Binder substitutions against a putative pre-16S rRNA nuclease

The target, a putative pre-16S rRNA nuclease from Mollicutes: MIYLGLDLGEVTLGMAKSDSGIVAEALKTFRFPRNHYIKALDYLEIYLQEHKIDVVVLGLPKHMHDEIGEKAKTVMRFKSRLEKRTSAKIVLWDERLTTIQATKTLKAANLSSQKIKTSKDSLAAVLILQNYLDYKGESND

The starting design, an 84-residue helical minibinder: SRARKRRVERNLEIVLRQFGEFGGDPRVLRRAYENYVRARAGSRRAQARYRALARRIAERVSAEVVALALMRVQRLARLYERAQ

Predicted structure:
Amino acid sequence: MIYLGLDLGEVTLGMAKSDSGIVAEALKTFRFPRNHYIKALDYLEIYLQEHKIDVVVLGLPKHMHDEIGEKAKTVMRFKSRLEKRTSAKIVLWDERLTTIQATKTLKAANLSSQKIKTSKDSLAAVLILQNYLDYKGESND
Amino acid sequence: SRARKRRVERNLEIVLRQFGEFGGDPRVLRRAYENYVRARAGSRRAQARYRALARRIAERVSAEVVALALMRVQRLARLYERAQ
């Protein structure tokens, strides 16, 4: 199965891919005019078909306790629109789980003082996809 | 199995190349992977070397890049161990 990880911003679509289901590889970020999500959808429609993507892992910027923010609503609408353009399975992945796992990894390497910053300029798509692959691989192993 | 080991090695090369693209030193990360494999086999010296190499990596790249690199080499080391 071929996996694509996505981090949807207002002007950027962060992207990562895994052909192996083991390692996520960063792709170039796709840039689009602010809030012109149709351009990202058009690009993805072609990309998913050409690269035969089976699973899309889309990061969900959600606060667990008290609000679904405007960003989360945008991501959910994007998922619904993308589903109409592809046969690939689209999975939402809570970005807070990505941060938790990254922090655990640093702690195991005796780097507990290092802090993970969640940022759109970061490797968010790669971290999202890698975290998903590790979680899924651990449960299947 | 020999096929599973080759799959691990191919994925390691992807991790190392991309780590270099993120500004890291692939040779240091490869050494970290090798010592992590030995640490999982019980070597306390290799565990200490792994942690020192991880600290060297953290001096050069952001915490996000470090976390990603270490997540991937730890996963590959576990897969290598199962392929033994």

The site spans the target's loop from S20 to A26, a helix and loop from Q101 to S119, and a helical face from L123 to E138, with D141 just beyond. Binder helix 1 follows the first loop, helix 3 meets the target near A109, and helix 4 reaches all three regions. All structures and binding outcomes here are computed, and none is measured. Each step makes one or two substitutions in the running best, which is initially the starting design.

1. What does V15→K do in binder helix 1? Prediction: a large loss. Like valine, lysine rests against target V23, but binder R7 and N11 lose touch with target I22, and N11 gives up its hydrogen bond to target S20. A long, charged side chain probably sits badly on this hydrophobic patch.

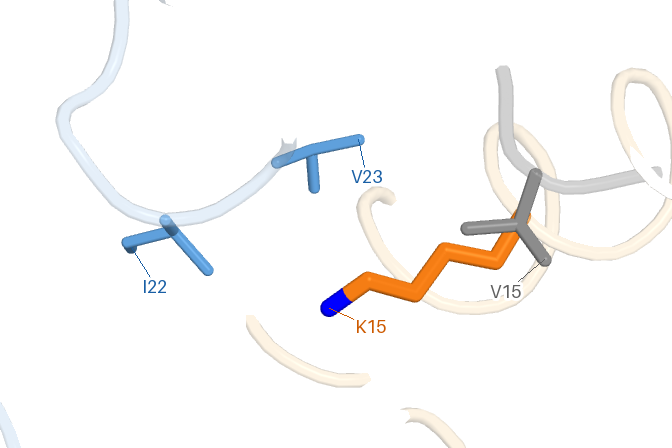
V15→K beside target I22 and V23, with the old side chain gray, the new one orange and target residues blue. Here and below, any dashes link polar atoms that lie close in one sampled model; a bond that most other predictions lack is treated as absent in the text.

2. How do R17→F and F22→Q fare together in helix 1? Prediction: the pair is expected to impair binding greatly. Binder R17 forms a salt bridge with target E25, and F22 lies against target L123. Neither replacement keeps a stable contact, so either could account for the loss.

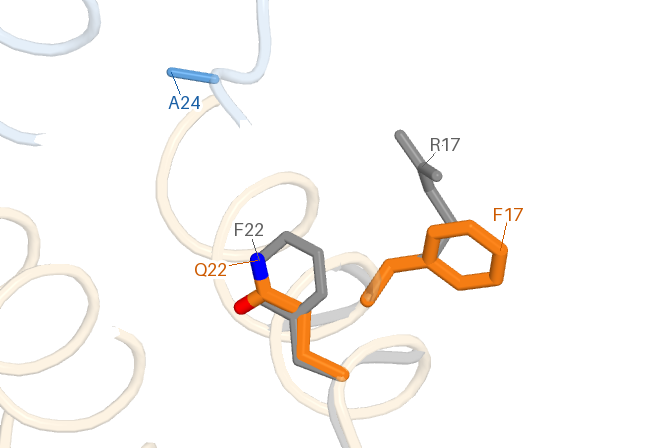
R17→F and F22→Q near target A24, with the old binder laid onto the new pose.

3. What follows from Q47→M in helix 3? Prediction: the substitution is computed to be neutral, and the starting design stays. Glutamine only grazes target A108 and methionine finds no lasting contact, which suggests that this position contributes little.

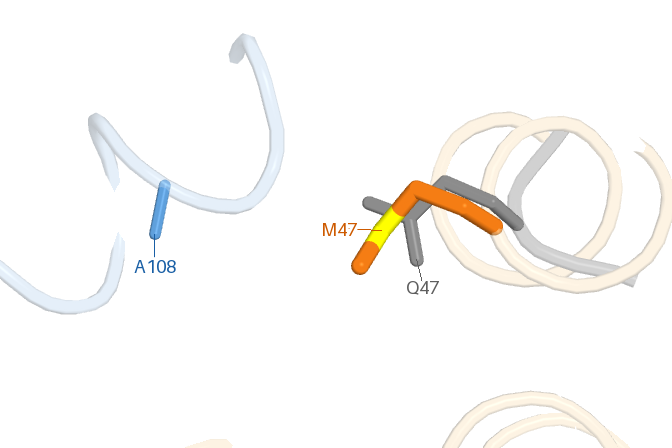
Q47→M beside target A108.

4. What about N11→V in helix 1 with A67→M in helix 4? Prediction: the modelled interface deteriorates. Valine keeps asparagine's contacts with target I22 and V23 but loses the hydrogen bond to S20. Methionine stays on target A102 and trades L106 for T105 and I116, while binder V66 also leaves target L106. The missing bond or the added bulk may be responsible.

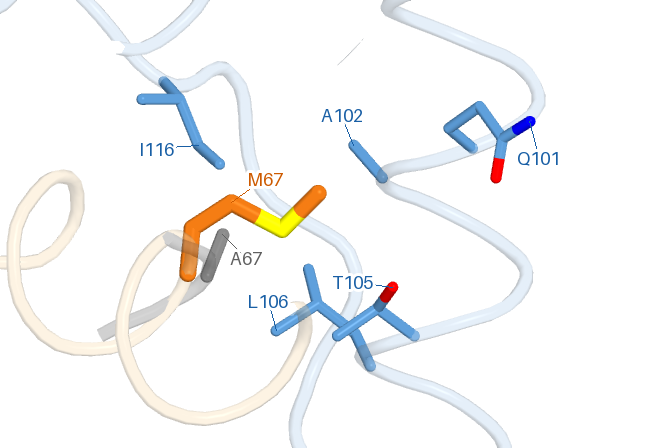
A67→M among target Q101, A102, T105, L106 and I116.

5. How does the design respond to R75→Y in helix 4? Prediction: modelled binding is about the same, and the substitution is not kept. Arginine touches target G137 and forms a salt bridge with D141, whereas tyrosine leans on target I22 and D134. The new packing may offset the lost charge pair.

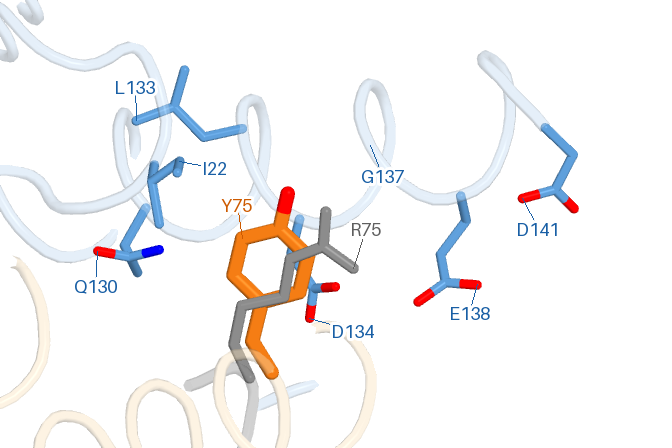
R75→Y with target residues including I22, D134, G137 and D141.

6. What if R75→Y is paired with F22→S in helix 1? Prediction: this is a much poorer predicted binder. The variant cannot be placed reliably on the target, so its contacts are unknown. Since R75→Y alone is neutral, the likely cause is removing the phenylalanine that covers target L123.

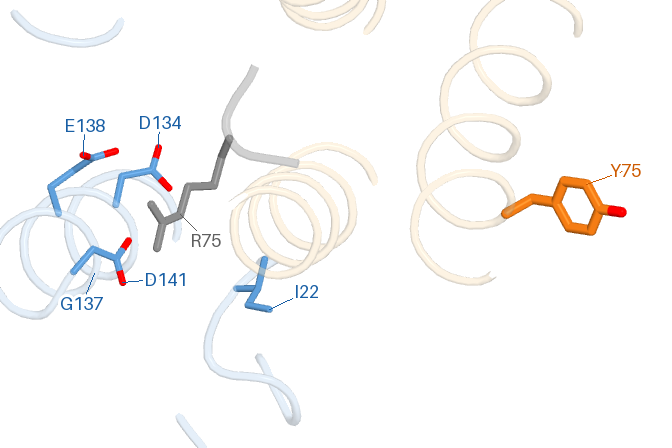
R75→Y near target I22, D134, G137 and D141, with the variant laid onto the earlier design's pose.

7. What happens with L68→N and M71→T in the middle of helix 4? Prediction: the modelled interface deteriorates sharply. Leucine nestles against target V126, L127 and Q130, while asparagine meets L123 and L127. Methionine spans target T105 and N131, while threonine only hydrogen-bonds to T105. Small polar residues probably fill this surface poorly, though their separate effects are unknown.

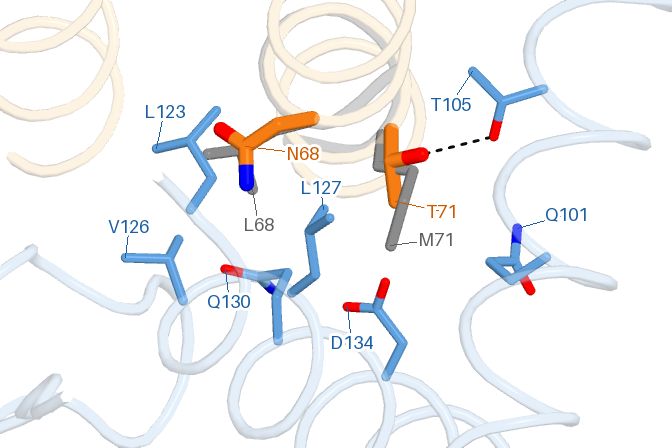
L68→N and M71→T facing target T105, L123, V126, L127 and Q130.

8. What does R72→Y do in helix 4? Prediction: it is expected to improve binding greatly, and the variant becomes the running best. Tyrosine keeps arginine's contact with target Q130 and its hydrogen bond to the A24 backbone, and adds packing against V23. Binder I14 also reaches target V23, and binder E64 bonds to the backbone of target K117. The ring plausibly fits well between the target's loop and helix.

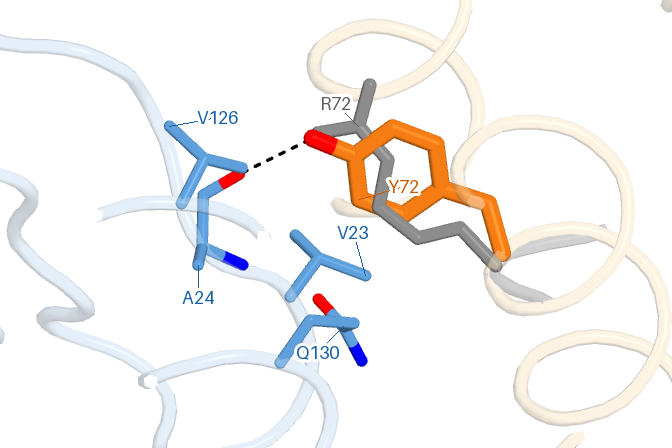
R72→Y among target V23, A24, V126 and Q130.

9. How does Y72→V compare at the same position? Prediction: a loss, so tyrosine stays. Valine still touches target Q130 but gives up both V23 and the bond to the A24 backbone. It has no polar side-chain group and is probably too short to bridge the gap.

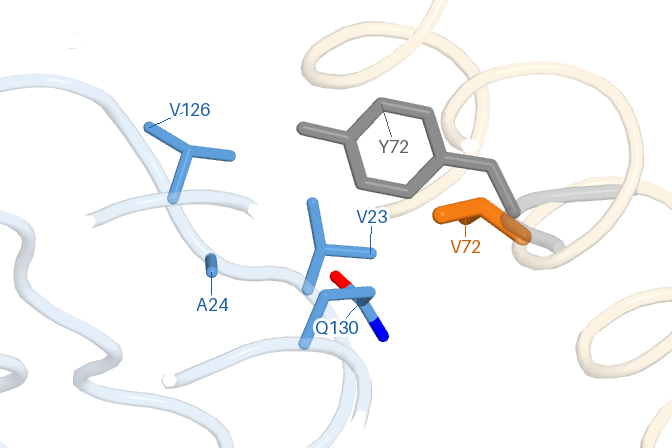
Y72→V among target V23, A24, V126 and Q130.

10. What is the effect of M71→L, next door in helix 4? Prediction: the substitution is computed to be deleterious. Methionine here touches target T105, Q130 and N131, of which leucine retains only Q130. Hydrophobicity alone seems insufficient, and the reach of an unbranched chain may matter.

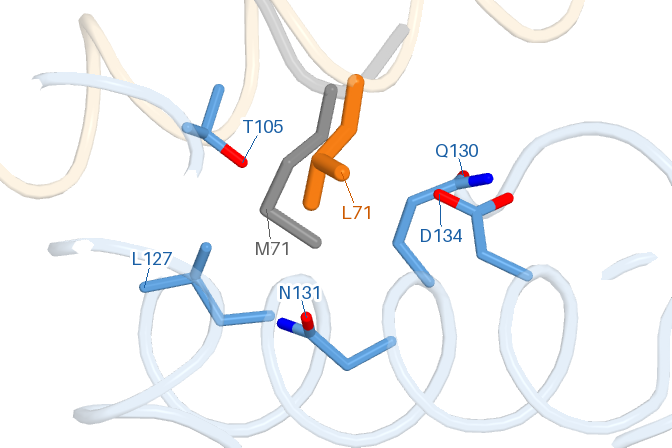
M71→L near target T105, L127, Q130, N131 and D134.

11. Where do Q74→S and L76→F in helix 4 lead? Prediction: to a large loss in modelled binding. Serine drops glutamine's faint contact with target T105. Phenylalanine keeps leucine's contact with target V23 and adds I22, but binder I14 loses target V23, and binder Q18 no longer packs against target E25 and A26. The larger ring may crowd helix 1, though neither substitution is tested alone.

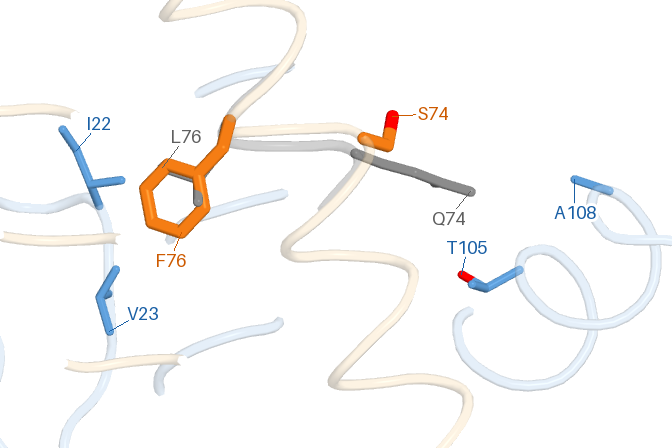
Q74→S and L76→F with target I22, V23, T105 and A108.

12. What about E21→R in helix 1 with A63→P in helix 4? Prediction: the pair is computed to be beneficial, and both join the running best. Glutamate has no stable target contact, while arginine brushes target A26. Proline keeps alanine's contact with target Q114 and adds K115. Proline may steady the start of its helix, and arginine may suit the nearby acidic target E25, but the credit cannot be divided.

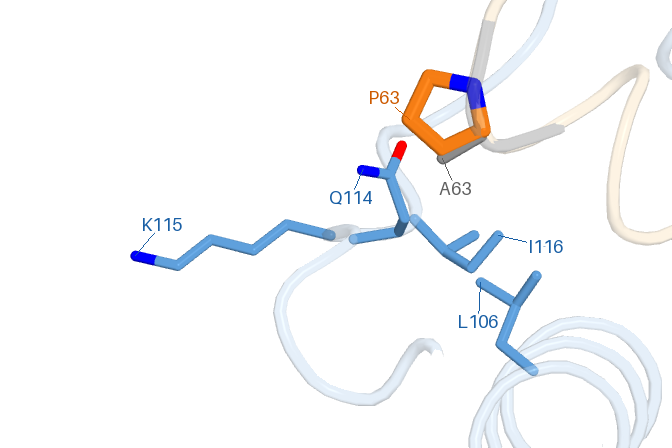
A63→P beside target L106, Q114, K115 and I116.

13. How do A67→I and R78→H fare in helix 4? Prediction: together they are expected to be strongly deleterious. Isoleucine keeps alanine's contacts with target A102 and L106 and adds I116, but binder V66 loses target L106 and binder E64 loses its bond to target K117. Histidine drops arginine's marginal contact with target E138. As in step 4, bulk at binder position 67 is a plausible but unproven cause.

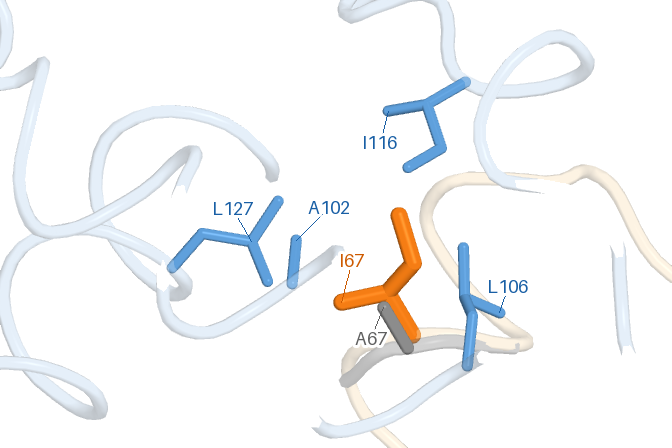
A67→I among target A102, L106, I116 and L127.

14. What does Y50→R do in helix 3? Prediction: the variant is a poorer predicted binder. Tyrosine lies against target A109, whereas arginine holds no lasting contact. An aromatic face probably covers that small nonpolar residue better than a flexible, charged chain does.

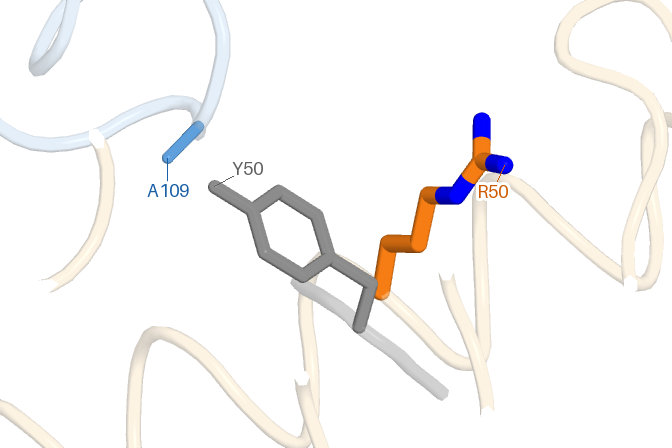
Y50→R beside target A109.

15. What if Y50→R comes with Y72→L in helix 4? Prediction: the pair is expected to impair binding. Arginine again loses target A109. Leucine keeps target V23 and Q130 but lacks tyrosine's bond to the A24 backbone. Because Y50→R alone gives a comparable loss, any cost of leucine is unclear.

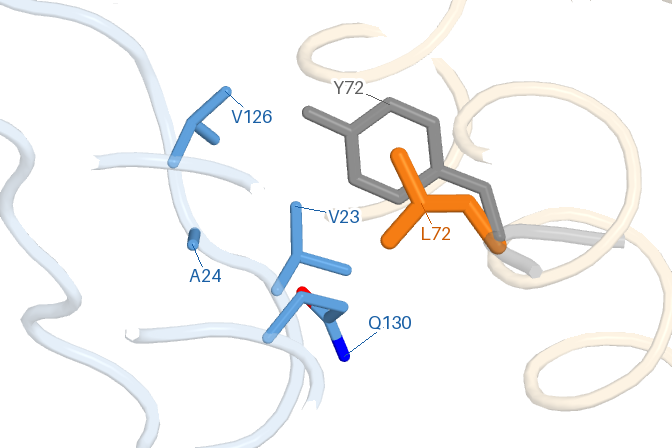
Y72→L among target V23, A24, V126 and Q130.

16. What results from N11→L in helix 1 with Y72→Q in helix 4? Prediction: modelled binding is essentially unchanged, and the running best stays. Leucine replaces asparagine's hydrogen bond to target S20 with packing and keeps I22 and V23. Glutamine loses tyrosine's contact with target V23 but retains the A24 backbone bond and adds a bond to Q130. Both may be tolerated, or one may compensate for the other.

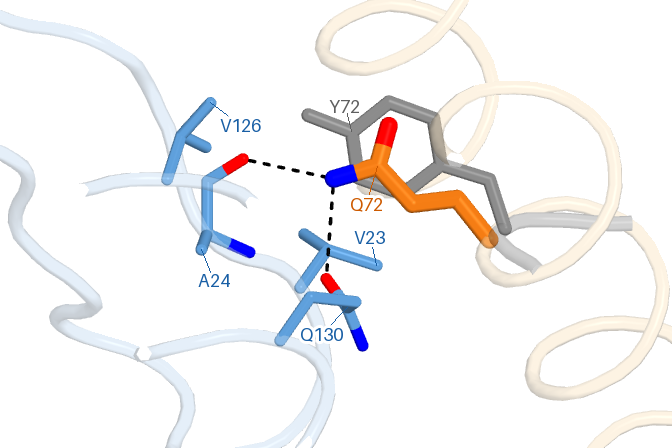
Y72→Q among target V23, A24, V126 and Q130.

The best design overall is that of step 12, carrying E21→R, A63→P and R72→Y. It is a far better predicted binder than the start, and its interface is modelled with confidence.

Its sequence: SRARKRRVERNLEIVLRQFGRFGGDPRVLRRAYENYVRARAGSRRAQARYRALARRIAERVSPEVVALALMYVQRLARLYERAQ

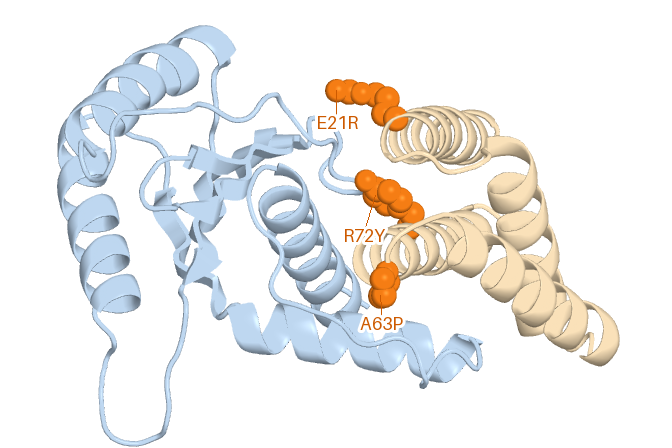
The whole final complex, with the target pale blue, the binder pale orange and side chains that differ from the start as orange spheres.

The predictions favor a binder with a hydrophobic middle in helix 4: L68 against target V126, L127 and Q130, and a long, flexible M71 reaching target T105 and N131. At binder position 72 they favor tyrosine, which packs between target V23 and Q130 while bonding to the A24 backbone. Glutamine does about as well in the company of N11→L, whereas arginine and valine do worse.

Around this core, the predictions favor nonpolar binder V15 on target V23, and aromatic binder F22 and Y50 on target L123 and A109, respectively. Binder R21 and P63 are favored as a pair, while positions 47 and 75 tolerate the substitutions tried. The changes to avoid in the binder are a positive charge at 15 or 50 and a shorter side chain at 71. On the weaker evidence of paired substitutions, the predictions also disfavor polar residues at 22 and 68 and extra bulk at 67 and 76.